# Editing a minibinder against molybdopterin oxidoreductase

A tyrosine, set in a loop between an arginine and a proline, is the landmark of this site on the target, molybdopterin oxidoreductase. The binder is a helical protein of 80 residues. All structures and binding outcomes here are computed, and none has been tested experimentally.

Target sequence: MSREYEVLCIRCPKGCRLRITVEGNEVHVSGFACLEGKRFGEEEVRNPRRIVTTTVRILNARYPRLPVRTAEPVPKDKIRDVIEALKGVVVKAPVRRGQVIVKDVAGTGVDVIAERDMEAVG

Starting binder: MSEEVFEKIMRRADAIQESEEYGGDNEEAIDVLWNALFEAEEEGLSPEEVIEKIKNASDYLDEEEIEFVIKLFKKLVEEA

Folding the sequences together gives this model.
């Protein structure tokens, strides 16, 4: 049974849209403009990545937790490490959407950013 | 649901999470609950709509973990 994926290549400044077909152990990549794009597509199938969404504790805010996300997809096998690294994090309102909460979370090279604004309360 | 109801639900959920009865192996499941609560607050979702969001949540939760989150959400709504 074959599976098809679409992924955005980060090796090209213009971001080729790659089509990846997996048939058993065979990986077929199309839509690439260069061999670097082909290689990137093959790596994505063998090392799946995901955006991680979770919360951290926030003080002086209406709600007790702040939704956060990784700025980029992280390796799927690192998701638990990311969540563990964020477990003890506490921030203080106000916070702006996109504000960096943690840099280089769990050694992934990816920052964690606020998913929404959170105003300070009295 | 209103902002006041969400605030009560979210504060109660945080207190339960901090009580350590739901720590350890349930951390990913609790994150599913939080993501659903914030989405519901932004979109004005009904409890039934939140339950549907939880059922379709993260691909790393099994059916038992999803049931745990649904039960917890229902309890929080009932108590609010």
């Amino acid at each position: 049974m074959s599976r098809e994926y679409e992924v955005l290549c980060i090796r090209c400044p213009k971001g080729c849209r790659l089509r990846i077909t997996v048939e058993g152990n065979e990986v077929h990549v199309s839509g690439f403009a260069c061999l670097e794009g082909k290689r990137f597509g093959e790596e994505e199938v063998r090392n799946p990545r995901r955006i991680v969404t979770t919360t951290v504790r926030i003080l002086n805010a209406r709600y007790p937790r702040l939704p956060v996300r990784t700025a980029e997809p992280v390796p799927k096998d690192k998701i638990r490490d990311v969540i563990e690294a964020l477990k003890g994090v506490v921030v203080k309102a106000p916070v702006r959407r996109g504000q960096v909460i943690v840099k280089d979370v769990a050694g992934t090279g990816v920052d964690v950013i606020a998913e929404r604004d959170m105003e300070a309360v009295g | 649901m209103s902002e006041e109801v969400f605030e009560k639900i979210m504060r109660r959920a945080d207190a339960i999470q901090e009580s350590e009865e739901y720590g350890g192996d349930n951390e990913e499941a609790i994150d599913v609950l939080w993501n659903a609560l914030f989405e519901a607050e932004e979109e004005g979702l009904s409890p039934e709509e939140v339950i549907e969001k939880i059922k379709n949540a993260s691909d790393y939760l099994d059916e038992e973990e999803i049931e745990f989150v649904i039960k917890l959400f229902k309890k929080l709504v009932e108590e609010a």

Each step edits the best design so far. Residues belong to the binder unless marked as the target's.

## 1. E7->D + E41->K

E7 in helix 1 forms a salt bridge with target R62, E41 in helix 2 forms one with target R116, and both touch target Y63. When these edits are applied, predicted binding weakens. D7 keeps its bridge, but K41 loses its own and lies near target R62 in a shifted pose, suggesting charge repulsion.

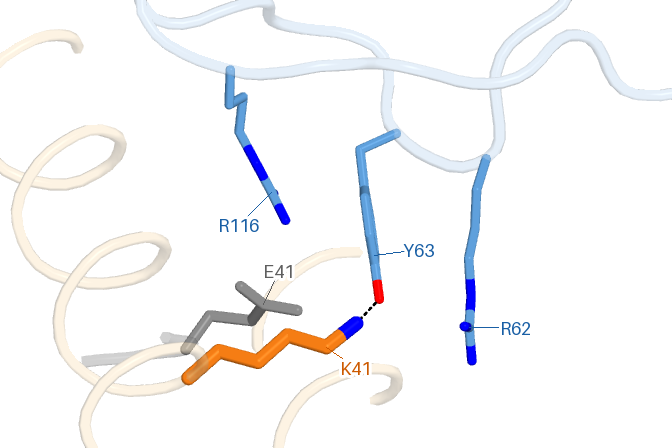
E41->K beside target R62, Y63 and R116, with the old side chain gray, the new one orange and target residues blue. Each close-up shows one of several predicted models, with close polar atoms joined by dashes; the text follows the consensus of the predictions, so the two can differ.

## 2. E3->W + W34->T + F38->Q

E3 pairs with target R62. On helix 2, W34 rests against target T55 and R65, and F38 against target P67 and R116. According to the prediction, the edits make the binder far worse at holding the target. No reliable pose emerges, plausibly because smaller polar side chains cannot replace the two aromatic surfaces.

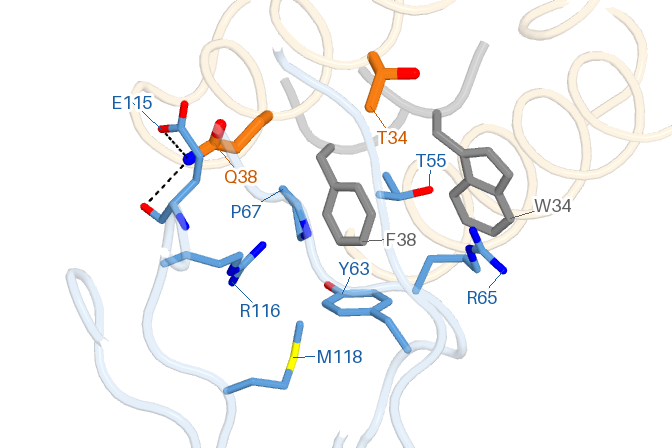
F38->Q + W34->T with target T55, R65, P67, R116 and their neighbors.

## 3. N26->Y + N35->F

Loop residue N26 has no stable contact, while N35 in helix 2 hydrogen-bonds to target T53. Modeling suggests that the binder gains affinity, and both edits are carried forward. F35 lies against target T53, T54, P67 and E115. Since Y26 stays unengaged, this broader packing is the likelier cause.

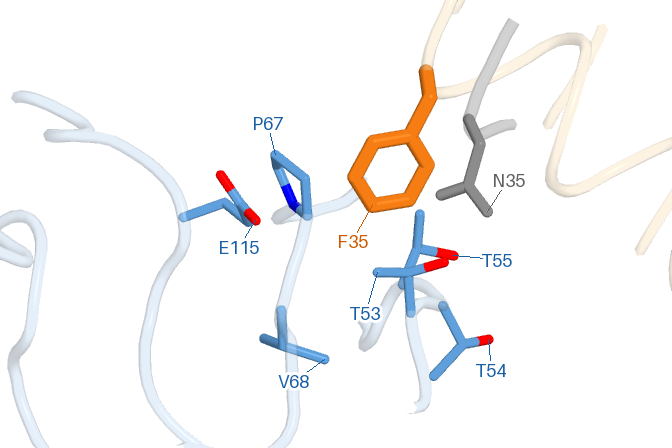
N35->F with target T53, T54, P67 and E115.

## 4. F6->L + D14->F + D31->N

F6 touches target Y63, D14 in helix 1 bridges to target R57 and R65, and D31 hydrogen-bonds to target T54. The edited form is predicted to grip less tightly. N31 bonds to target T55 and R65, but L6 disengages and F14 retains only target P64. The lost salt bridges may be the main cost.

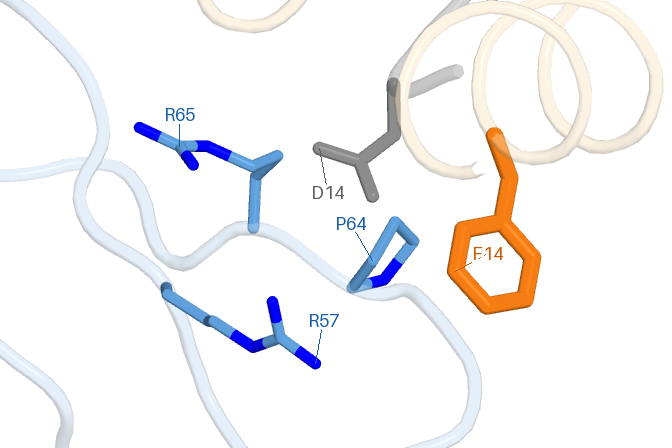
D14->F with target R57, P64 and R65.

## 5. E4->A + F6->D + D14->Y

Along helix 1, E4 grazes target R62, F6 meets target Y63, and D14 pairs with target R57 and R65. Following these edits, the binder is expected to bind more weakly. The pose shifts, A4 and D6 make no lasting contact, and Y14 touches only target P64. A neutral ring again seems a poor substitute for the acid.

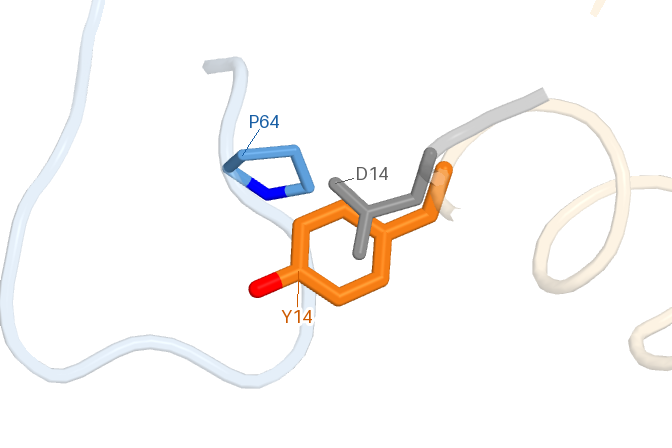
D14->Y near target P64, with the old binder laid onto the new pose.

## 6. D25->K + A57->H

Neither D25, in a loop, nor A57, in helix 3, engages the target. With these edits, predicted binding should remain about the same, so they are not kept. H57 hydrogen-bonds to target T53, but the pose shifts and helix 1 loses contacts, perhaps cancelling the gain.

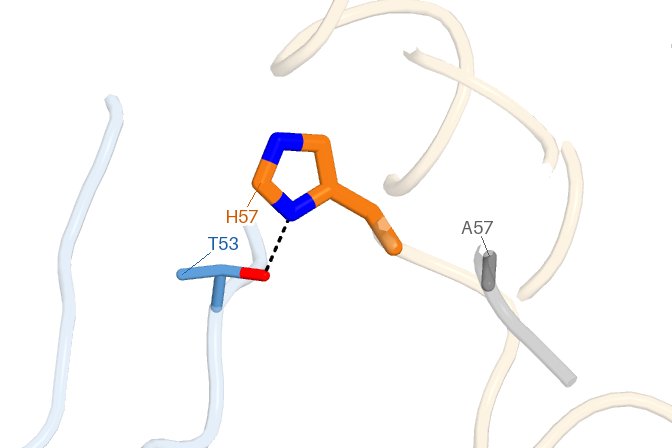
A57->H near target T53, with the old binder laid onto the new pose.

## 7. Y22->F + F35->K + I70->V

F35 covers the patch around target T53 and P67, whereas Y22 (loop) and I70 (helix 4) have no stable contact. The prediction rates the binder about equally good at holding the target, and F35 stays. K35 only brushes target T53, so the contacts do not explain why it is tolerated.

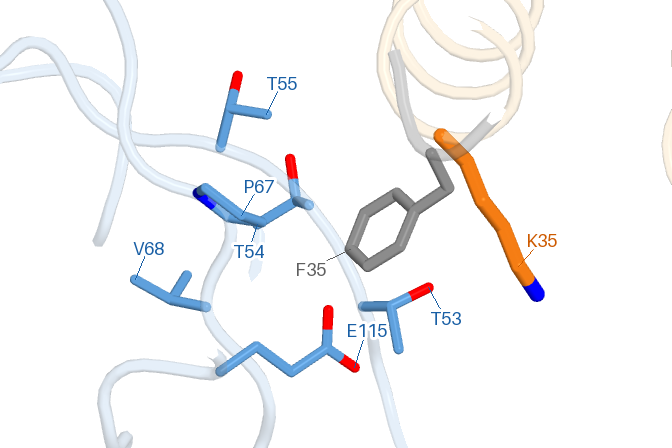
F35->K with target T53, T54, P67 and E115.

## 8. E3->D + E7->R

Both helix 1 glutamates form salt bridges with target R62. Modeling suggests a large loss of affinity. The shorter D3 scarcely reaches that arginine, and R7 puts a positive charge beside it, probably turning attraction into repulsion.

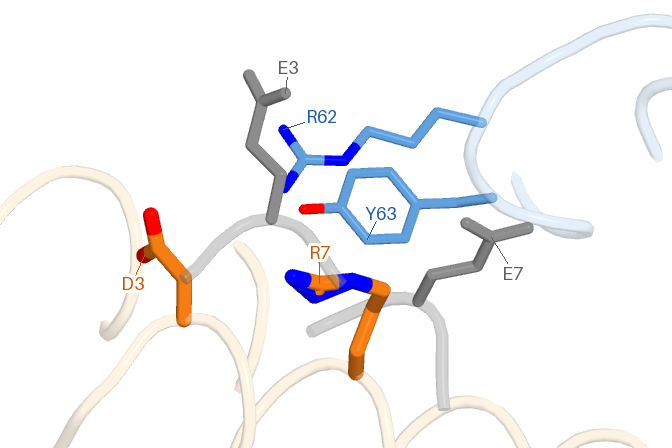
E7->R + E3->D with target R62 and Y63.

## 9. E3->W + E18->Y

At opposite ends of helix 1, E3 pairs with target R62 and E18 with target R57 and R65. This form grips less tightly in the model. W3 lies against target R62 and Y63, and Y18 hydrogen-bonds to target R65, but these contacts apparently do not repay the lost charge pairs.

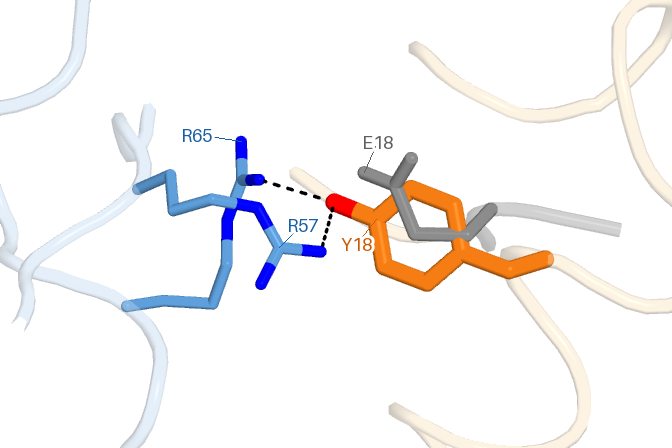
E18->Y with target R57 and R65.

## 10. E4->W + R11->F

In helix 1, E4 grazes target R62 and R11 leans on target P64. Following the edits, computed binding is much weaker. W4 finds no partner and F11 still meets the proline, while D14 loses its bridge to target R65. The cost may come from disturbing neighboring contacts.

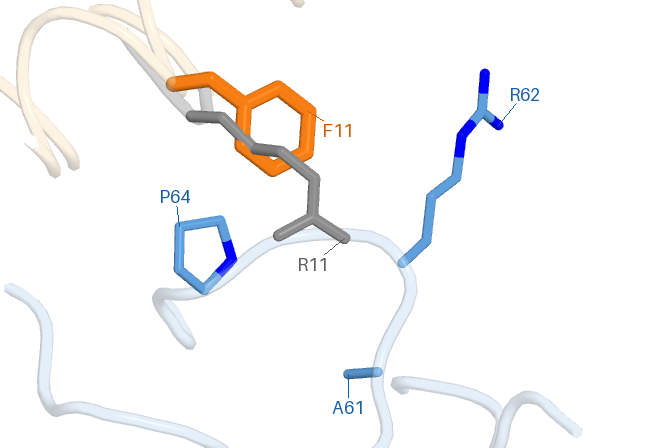
R11->F with target A61, R62 and P64.

## 11. Q17->A + F35->S

Q17 in helix 1 touches target R65, and F35 covers target T53, T54, P67 and E115. When both are shortened, predicted binding weakens sharply. A17 loses contact and S35 only skims the target. Because K35 was tolerated, losing the ring is unlikely to be the whole reason. Side-chain length or the loss of Q17 may matter.

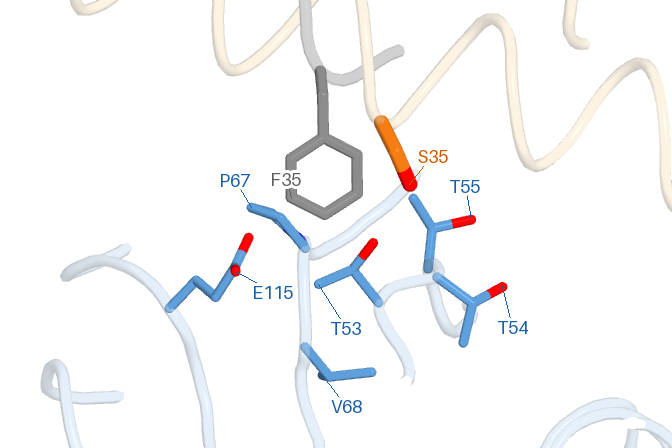
F35->S with target T53, T54, T55 and P67.

## 12. M10->V + R11->M

M10 in helix 1 contacts target Y63 and P64, and R11 shares that proline. According to the prediction, the edits make the binder worse at holding the target. V10 keeps only the tyrosine, M11 disengages and D14 loses its salt bridges, suggesting a less well seated helix.

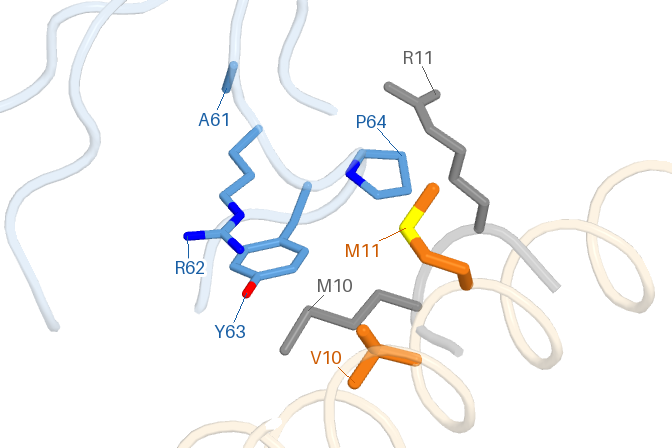
M10->V + R11->M with target A61, R62, Y63 and P64.

## 13. R11->V + D14->L + E18->W

R11 touches target P64, while D14 and E18 both pair with target R57 and R65. Modeled affinity falls steeply. The pose shifts, and of the three only L14 keeps a contact, with target P64. Nonpolar side chains probably suit this arginine-rich surface poorly.

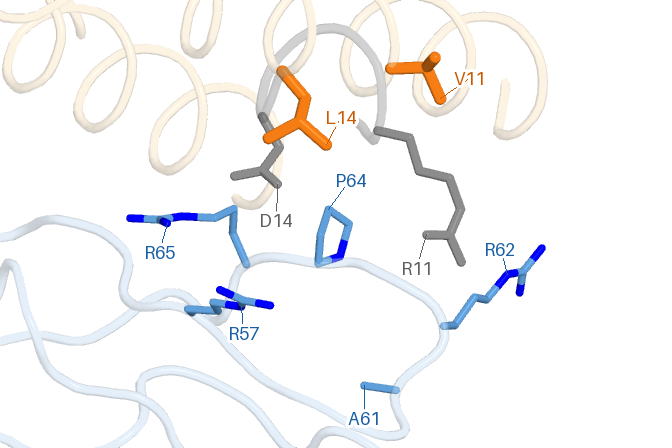
D14->L + R11->V with target R57, R62, P64 and R65.

## 14. D31->N + E39->K + D59->F

In helix 2, D31 hydrogen-bonds to target T54, while E39 lacks a stable partner, as does loop residue D59. The edited form is predicted to grip more tightly and becomes the best design so far. In a shifted pose, N31 makes a backbone hydrogen bond with target T55 and also bonds to target R65. K39 pairs with target E115, and F59 settles against target R50 and I79. The new charge pair and nonpolar contact may both help, but no edit is isolated, and N31 also appeared in step 4.

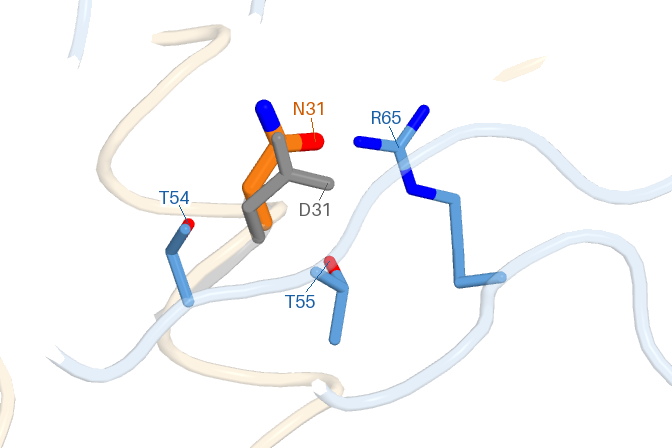
D31->N near target T54, T55 and R65, with the old binder laid onto the new pose.

## 15. D14->E + A36->V

D14 now touches only target P64, and A36 in helix 2 has no stable contact. Following these edits, the binder is expected to bind more strongly, and both are kept. Neither residue gains a partner, so the cause is unclear. It may be indirect, as R11 now meets target Y63 and bonds to the backbone of target R62, despite their like charges.

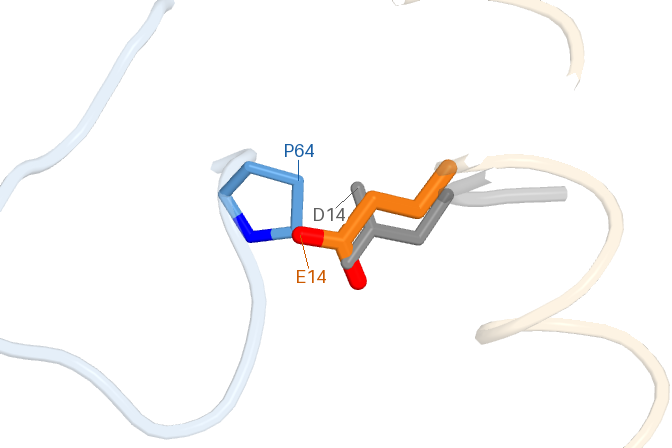
D14->E with target P64.

## 16. E28->M + E41->Y

At opposite ends of helix 2, E28 hydrogen-bonds to target T54 and touches target I83, while E41 grazes target R116. When the edits are applied, modeled binding weakens greatly. M28 keeps the isoleucine contact but loses the hydrogen bond, and Y41 is unengaged. Removing two acids near a positively charged site may add to the cost.

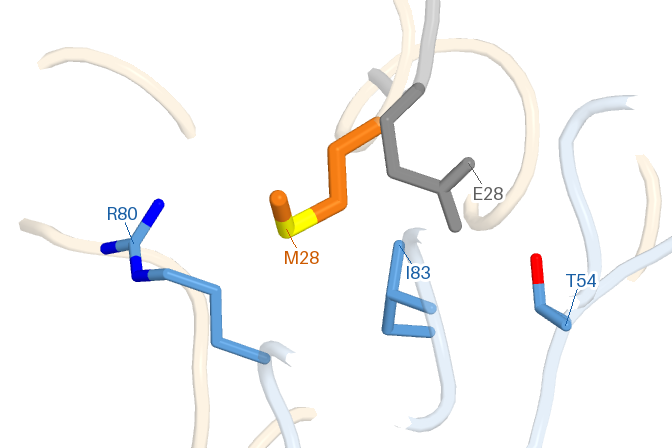
E28->M with target T54, R80 and I83.

## 17. M10->I + Q17->N + W34->Q

M10 touches target Y63, Q17 brushes target R65, and W34 spans target T55, Y63, P64 and R65. According to the prediction, the binder holds the target less well. I10 adds target P64, but N17 disengages and Q34 retains only target R65. Loss of the broad indole ring is the likeliest explanation.

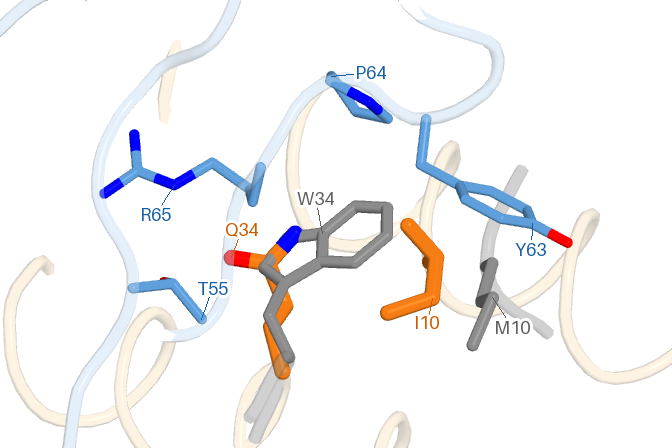
W34->Q + M10->I with target T55, Y63, P64 and R65.

## The resulting design and the target's preferences

The best design overall comes from step 15 and carries D14->E + N26->Y + D31->N + N35->F + A36->V + E39->K + D59->F. Its interface is confidently modeled, and its predicted binding is far better than that of the starting binder.

Final sequence: MSEEVFEKIMRRAEAIQESEEYGGDYEEAINVLWFVLFKAEEEGLSPEEVIEKIKNASFYLDEEEIEFVIKLFKKLVEEA

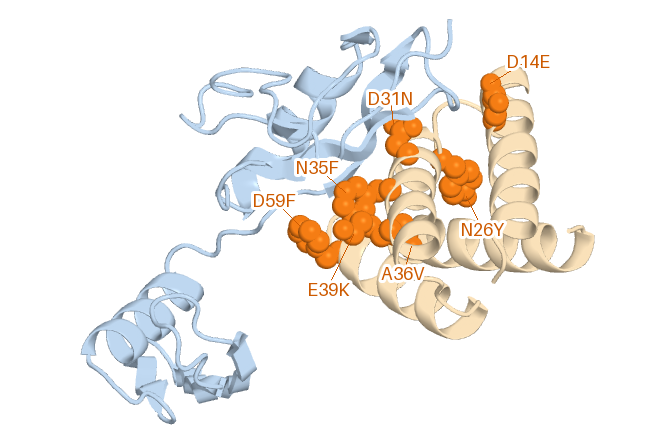
The final complex, with the target pale blue, the binder pale orange and side chains that differ from the start as orange spheres.

The predictions favor an aromatic core on helix 2, with W34, F35 and F38 covering the target's T53–T55 strand and the stretch from target Y63 to P67. Position 35 also tolerates lysine. On one side, M10 and R11 meet target Y63, and on the other, F59 and Y60 cover target I79.

Around this core, the predictions favor complementary charges: E7 for target R62, E42 for target R116, D62 for target R80 and K39 for target E115. They also favor an acid at position 14 and hydrogen-bonding residues at 28 and 31.

Because the edits come in groups, single-position preferences remain inferences. With that limit, the predictions argue against positive charge at 7 or 41, smaller polar residues at 34 and 38, serine at 35, and nonpolar or aromatic replacements at 11, 14, 18 and 28.